The target was an SCP2 domain-containing protein from Archaea.

Target sequence: MADEILFPSQTWVEEYCKRLSESPDYNKAGKGWKDPIMFTISDPEALSEKPEFNSFTLYLQDGKCEKCEMIKTENGSAPFVLTATYANWKKIIDGKINPTQAMLTGQLKVKGNMALILRYASAAIAMVKVAQSIPTKYIA

Starting minibinder sequence: SEEEEEELRRRIIRLAKAAKEILEELIEAYRRYVRALREAGSSEEAREEVREEKEEFIELVVVFNQILEALAEAIKKLQ

Folding the sequences together gives this model.
Amino acid sequence: MADEILFPSQTWVEEYCKRLSESPDYNKAGKGWKDPIMFTISDPEALSEKPEFNSFTLYLQDGKCEKCEMIKTENGSAPFVLTATYANWKKIIDGKINPTQAMLTGQLKVKGNMALILRYASAAIAMVKVAQSIPTKYIA
Amino acid sequence: SEEEEEELRRRIIRLAKAAKEILEELIEAYRRYVRALREAGSSEEAREEVREEKEEFIELVVVFNQILEALAEAIKKLQ
Repeated sequence: MADEILFPSQTWVEEYCKRLSESPDYNKAGKGWKDPIMFTISDPEALSEKPEFNSFTLYLQDGKCEKCEMIKTENGSAPFVLTATYANWKKIIDGKINPTQAMLTGQLKVKGNMALILRYASAAIAMVKVAQSIPTKYIA
Repeated sequence: SEEEEEELRRRIIRLAKAAKEILEELIEAYRRYVRALREAGSSEEAREEVREEKEEFIELVVVFNQILEALAEAIKKLQ
């Protein structure tokens, strides 16, 4: 088995942030974006009975990821918060659900300026492609 | 359920507000595109600017259509 990294984990999120900064496609599509985005799992019981963390924040700046952190949802906030079930996050990363369509249908819940995030649909696609590049292990 | 119906109503309002904002953006993008066309000389820089403004305008029109489709579908689900 390749050295697969558990989604979500500190290691996974650190690798994701690094690869976002190294992605030419994301560097271009994410130009102009300046706000942190928090990614939250709405059904943390899918992770474990008492998960240590159920969300992570990426500090995105102008097509780069400057910093990342894993947190419990109640311990953090961001101008943009994206929330989905664990299964839906997996489908988004696998390319089975388009992130823009997920936002529009409510499969991916958006807190923050929806029009602004929808303008960055190309960045969302680039972010999914970067996530796909990570050798990833999912919980059962 | 009443919670599911309320969530749908909130989503409808958010989609409508997003549509309004995107419409304002695409009007401005169209104005930039027309200006780029009028001011374009024969240089490659000018042609590239026209292409970029046109692409931005088209992307906003696509997003606008997607929001309206989602809005119509959400309204169909109302009781």

All structures and effects on binding described here were computed by structure prediction, and none was measured in a laboratory.

Trial 1 made L60F+V63W in the binder's second helix, with the starting design as the reference. L60 had rested against target R119, and V63 had only grazed target L118. The calculation strongly disfavored the pair, and the binder could no longer be placed reliably. Two aromatic side chains a helical turn apart may have been too bulky for this surface.

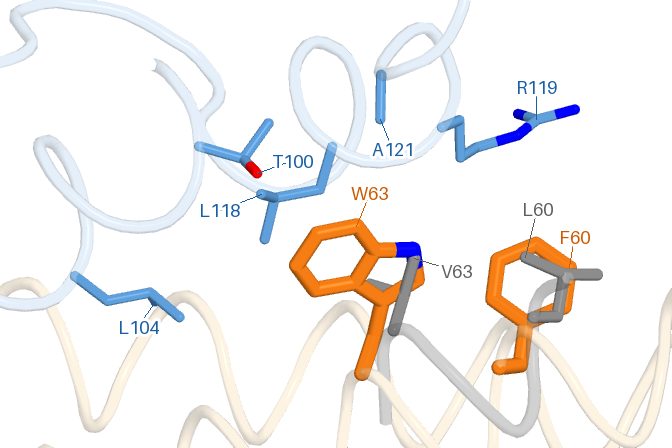
L60F+V63W near target T100, L104, L118, R119 and A121, with old side chains gray, new ones orange and target residues blue. Each close-up shows one of several predicted models, with close polar atoms joined by dashes; the description keeps to bonds found in a majority of the models.

Trial 2 tested R11N+A18Y in the first helix. R11 had lain against target T105 and hydrogen-bonded to its backbone, while A18 had touched target A115. This variant was disfavored. Y18 reached target M114 and L118, but N11 made no lasting contact, and binder R14 lost its backbone hydrogen bonds to target V110 and G112. The new aromatic packing apparently did not make up for the arginine contacts.

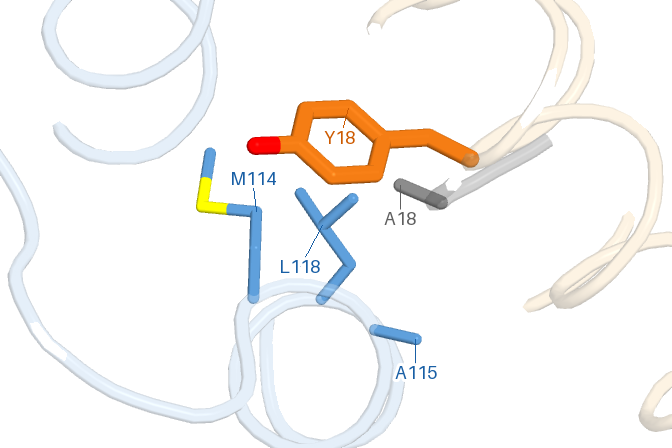
A18Y beside target M114, A115 and L118.

In trial 3, E56S+L60F changed two neighbors of target R119: E56 had formed a salt bridge with it, and L60 had leaned on it. The calculation disfavored the result. F60 still met the arginine, whereas S56 had no steady partner, so losing the charge pair was one plausible cost. Since phenylalanine could be accommodated here, V63W became the likelier cause of the uncertain placement in trial 1.

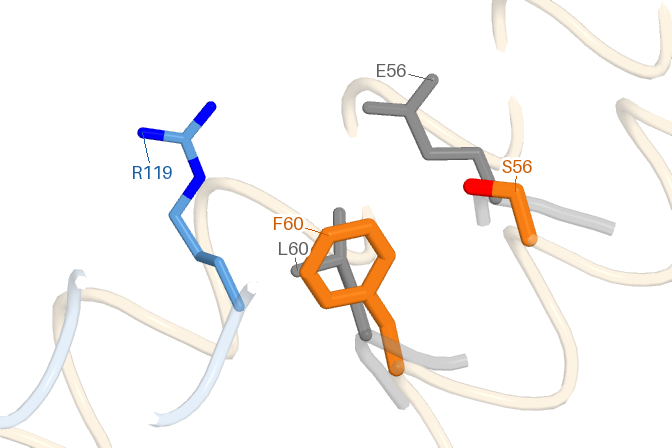
E56S+L60F with target R119.

Trial 4 combined K17G+A70V. K17 had made no consistent contact with the target, and A70 had sat against target L104. The pair was favored by the calculation and became the reference. V70 touched both L104 and T105 of the target, and binder I67 also settled against L104, although I22 drew away from target A115. The larger valine probably filled space beside this helix. G17 made no contact, and its contribution could not be separated.

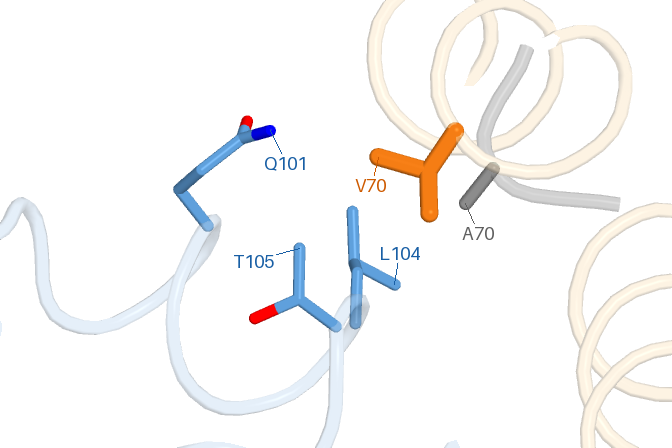
A70V among target Q101, L104 and T105.

Trial 5 introduced R14N+E59D. R14 had hydrogen-bonded to the backbone of target V110 and G112 and lain along V110 and M114, while E59 had just brushed target S122. The variant was strongly disfavored. D59 remained marginal, and N14 had no stable contact. Asparagine was probably too short to reach the backbone carbonyls that arginine had engaged.

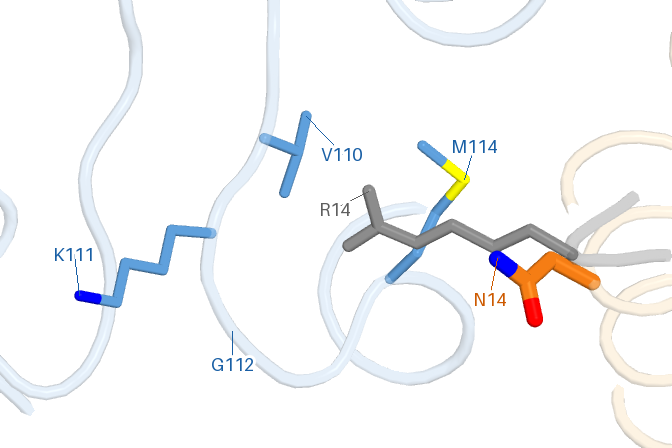
R14N facing target V110, K111, G112 and M114.

Trial 6 made E7D+I67F. E7 had been in faint contact with target K109, and I67 had nestled against target L104 and L118. The calculation strongly disfavored this combination and gave no dependable binding position. A rigid ring may have fitted poorly between the leucines, though the shorter acid could also have contributed.

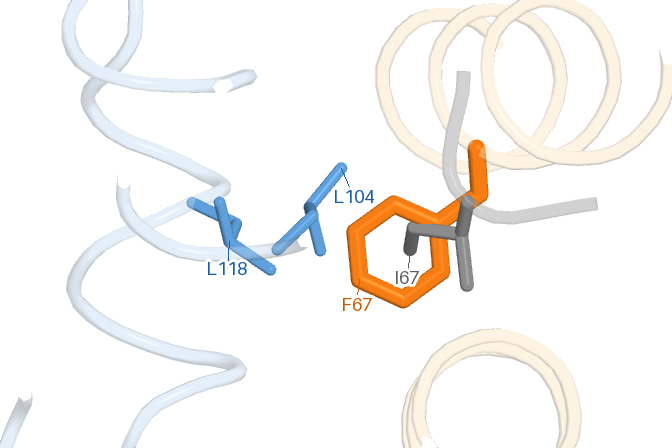
I67F near target L104 and L118.

In trial 7, R11F+E59G replaced the arginine bonded to the backbone of target T105 and the glutamate at the edge of target S122. It was disfavored. F11 leaned on target L104, but binder L15 and I67 lost that residue, and V70 lost target T105. The ring could not donate a hydrogen bond and may have displaced its neighbors. G59 made no contact and may have loosened the helix.

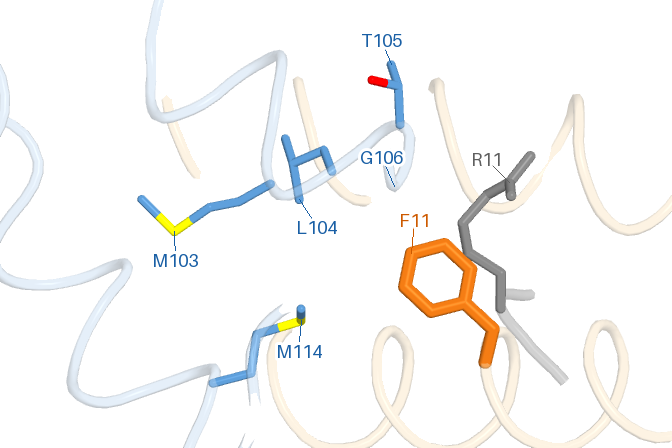
R11F with target M103, L104, T105, G106 and M114.

Trial 8 tested I22Q+E59L. Both old residues had made only light contact, I22 with target A115, L118 and R119, and E59 with target S122. The calculation came out strongly against the pair, leaving the binder's position unresolved. Such faint contacts explained little, although a polar glutamine might have disturbed packing between the binder's own helices.

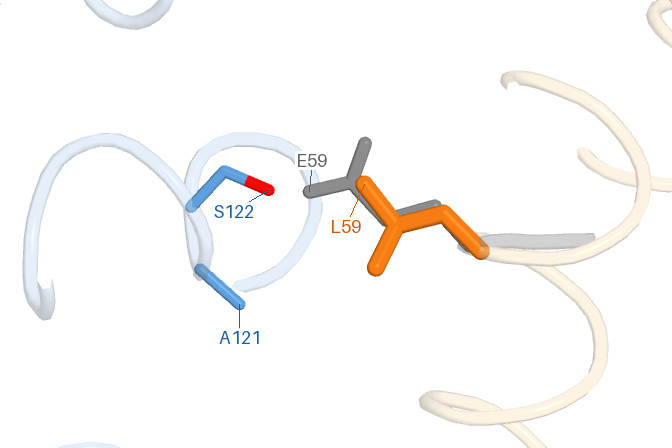
E59L near target A121 and S122, with the variant superimposed on the earlier design's pose.

Trial 9 combined E21Q+V70N. E21 had touched target A115, and V70 had covered target L104 and T105. This variant was disfavored. Q21 kept its contact, while N70 stayed on L104 and gained a hydrogen bond to target Q101. However, N70 no longer met T105, and binder I67 came off L104. The hydrogen bond seemingly did not repay the lost nonpolar packing.

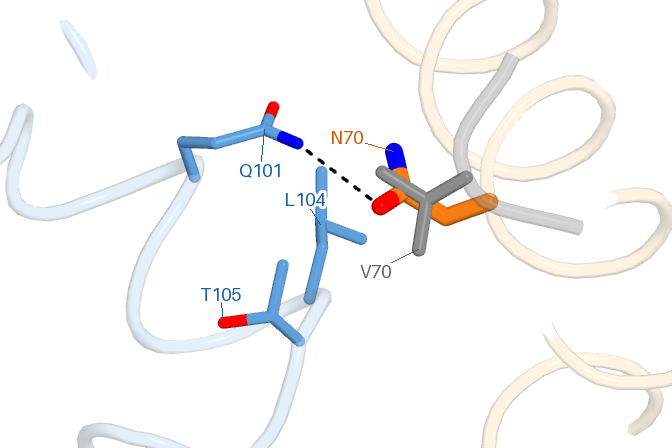
V70N beside target Q101, L104 and T105.

Trial 10 made L15M+E21D, where L15 had rested on target L104 and E21 on target A115. The calculation strongly disfavored it. Both new side chains kept the same partners, and binder V63 gained target L118, so the contacts did not account for the outcome.

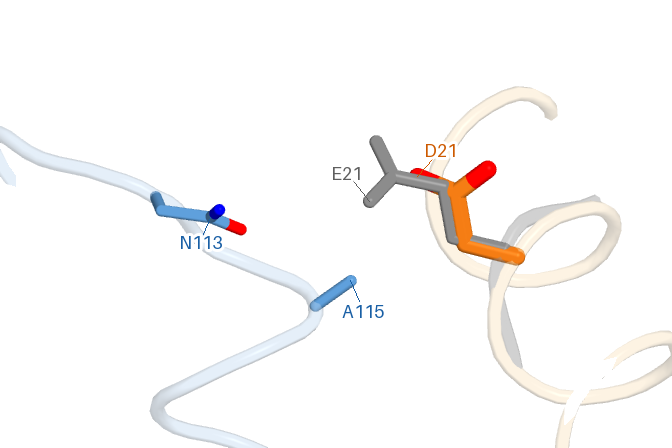
E21D next to target N113 and A115.

Trial 11 made L15N+Q66M. L15 had rested on target L104, and Q66 had skimmed target N98, T100, Q101 and L104. The calculation favored this pair, which joined K17G+A70V in the new reference. N15 stayed against L104 and added a hydrogen bond to its backbone. M66 lay across T100, Q101 and L104, and binder E55 formed a salt bridge with target K28. A short amide plausibly suited the exposed backbone, and a flexible nonpolar chain the helix surface, but neither replacement was tested alone.

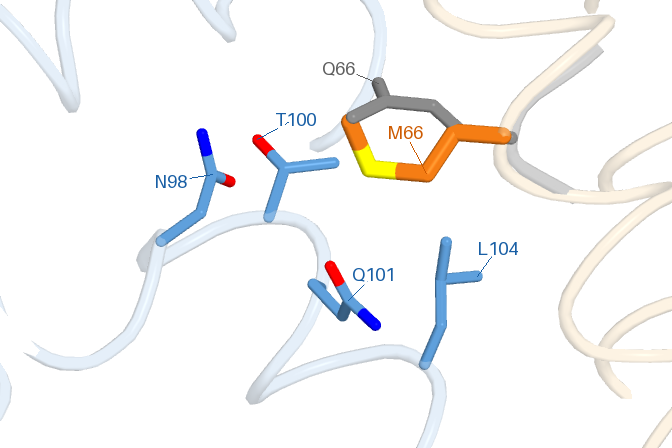
Q66M with target N98, T100, Q101 and L104.

In trial 12, I22V+M66I shortened two side chains. I22 now lay against target L118 and R119, and M66 spanned target T100, Q101 and L104. The result was strongly disfavored. V22 lost steady contact, I66 no longer reached L104, and binder L60 left R119. Reach appeared to matter at one or both positions.

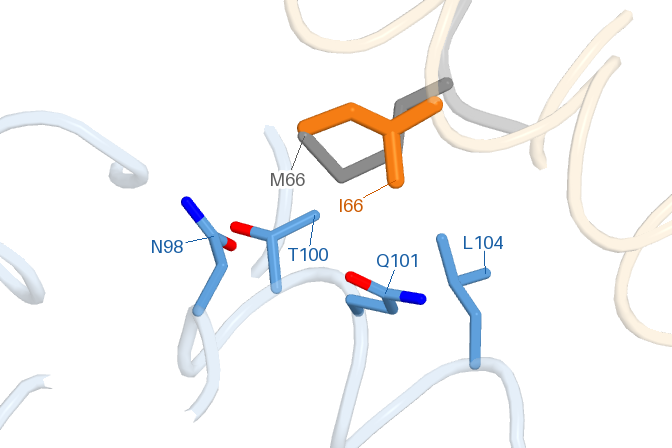
M66I near target N98, T100, Q101 and L104.

Trial 13 tested R11V+I67M. R11 had bonded to the backbone of target T105 and touched T105 and G106, while I67 had met target L104. The calculation strongly disfavored the variant. M67 contacted both L104 and L118 of the target, but V11 only grazed L104 and T105, and binder L60 lost target R119. As in the earlier replacements of R11, the missing backbone hydrogen bond was a likely cost.

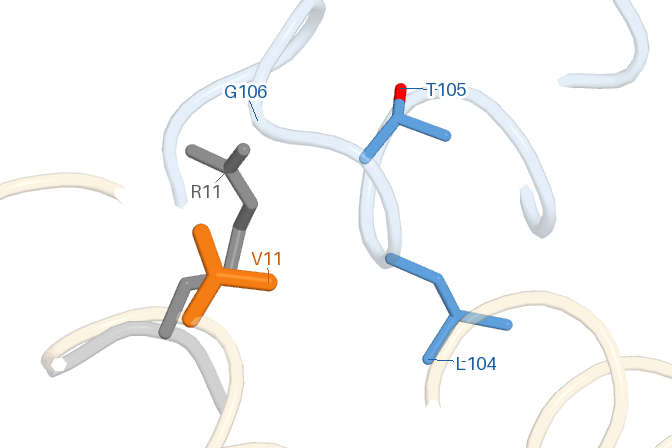
R11V facing target L104, T105 and G106.

Trial 14 combined N15R+I22Q. N15 had been hydrogen-bonded to the backbone of target L104, and I22 had lain against target L118 and R119. The pair was strongly disfavored, with no trustworthy arrangement of the complex. Arginine may have been too long for position 15, but I22Q had accompanied the same result in trial 8 and might have been sufficient.

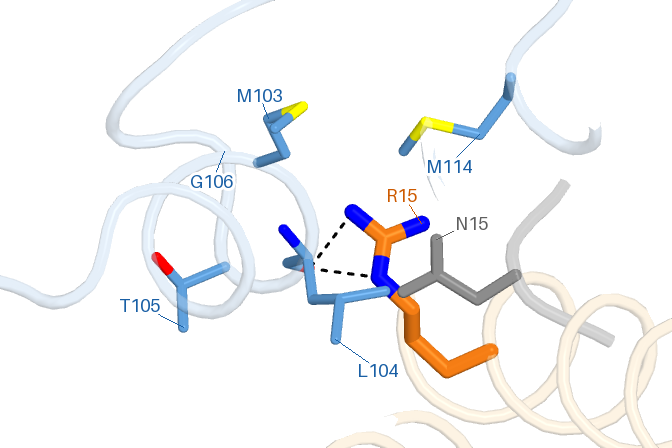
N15R near target M103, L104, T105, G106 and M114.

Trial 15 introduced E59P+I67Q. In this reference E59 had hydrogen-bonded to target S122, and I67 had pressed against target L104. The calculation strongly disfavored the combination and could not place the binder with confidence. Proline could have distorted the second helix, and glutamine would have put a polar group against a leucine.

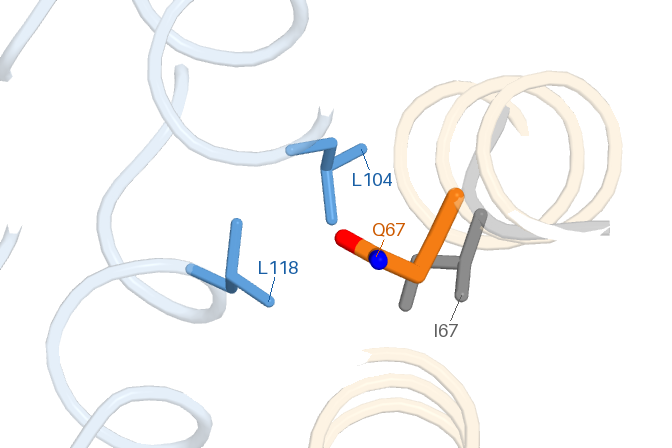
I67Q beside target L104 and L118, with the variant overlaid on the earlier design's pose.

Trial 16 made R32A+E59N. R32 had had no regular target partner, and E59 had bonded to target S122. The calculation was essentially indifferent, and the reference was kept. A32 remained out of contact, and N59 only brushed S122. That hydrogen bond therefore seemed dispensable, suggesting that the earlier results involving position 59 owed more to the accompanying replacements or the particular residue introduced.

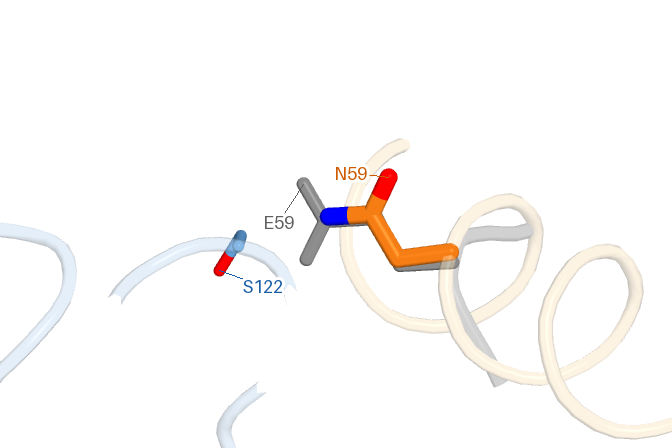
E59N with target S122.

In trial 17, N15Y+M66T changed two residues that had touched target L104, with N15 also bonding to its backbone and M66 extending over target T100 and Q101. This was strongly disfavored, and the predicted placement became unreliable. Tyrosine may have crowded the site, while threonine was probably too short to cover methionine's surface.

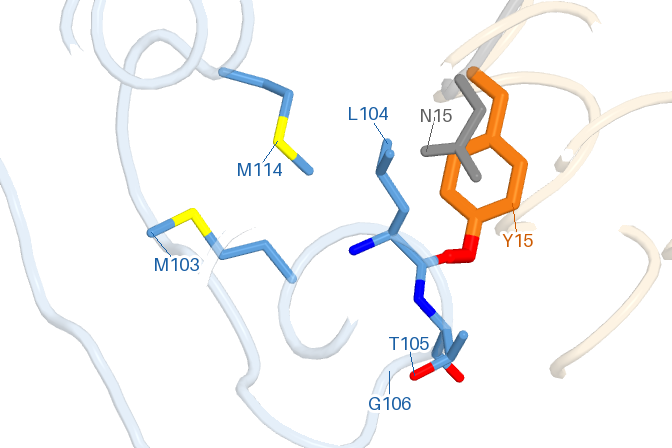
N15Y among target M103, L104, T105, G106 and M114.

Trial 18 tested R11N+R14H. R11 had hydrogen-bonded to the backbone of target T105, and R14 to that of target V110 and G112. The calculation strongly disfavored the change. N11 made only glancing contact with target L104 and T105, and H14 touched target M114 without keeping the hydrogen bonds. Both shorter side chains apparently fell short of the target backbone.

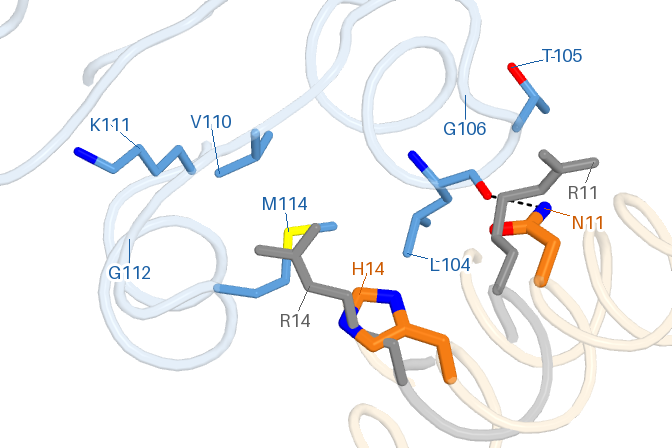
R11N+R14H with target L104, T105, G106, V110, K111, G112 and M114.

Trial 19 combined V63F+M66L. V63 had lightly touched target L118 and A121, and M66 had stretched over target T100, Q101 and L104. The variant was strongly disfavored. F63 reached T100 and L118, but L66 retained only L104. Elsewhere, binder I22 lost target L118, V70 lost target T105, and the salt bridge from E55 to target K28 disappeared. The ring may have wedged the surfaces apart, consistent with trial 1, or leucine may have lacked the necessary reach.

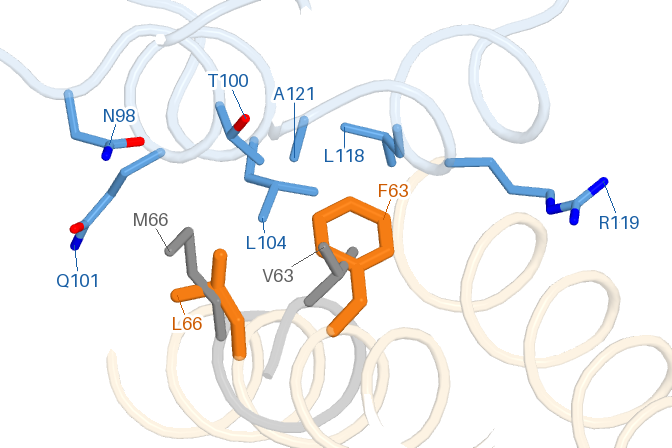
V63F+M66L near target N98, T100, Q101, L104, L118, R119 and A121.

The best design overall was the reference from trial 11, carrying L15N+K17G+Q66M+A70V. The calculation strongly favored it over the starting design and predicted its interface with confidence.

Final sequence: SEEEEEELRRRIIRNAGAAKEILEELIEAYRRYVRALREAGSSEEAREEVREEKEEFIELVVVFNMILEVLAEAIKKLQ

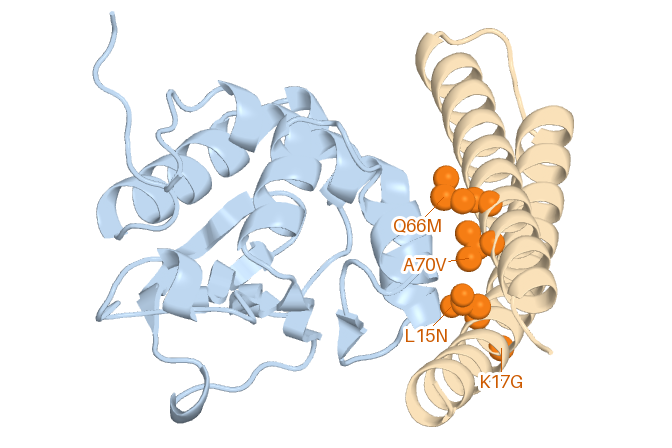
The whole final complex, with the target pale blue, the binder pale orange and side chains that differ from the start as orange spheres.

For this target, the predictions favored long hydrogen-bond donors on the binder's first helix, with R11 reaching the backbone of target T105 and R14 that of target V110 and G112. Around target L104 they favored a compact amide at binder position 15 and nonpolar side chains on the second helix: a long, unbranched methionine at 66, isoleucine at 67 and valine at 70. Near target L118 and R119, the preferred design kept binder I22 and L60 for packing and E25 for a salt bridge to R119. Binder E7 and E55 added salt bridges to target K109 and K28, while the hydrogen bond from binder position 59 appeared optional.

Because replacements came in pairs, individual preferences remained inferences. The predictions argued against removing either of those arginines, placing aromatic rings at binder positions 15, 63 or 67, shortening or branching M66, making 22, 67 or 70 polar, and putting proline within the second helix. An added contact was generally not favored when it came at the expense of the backbone hydrogen bonds or the packing around target L104.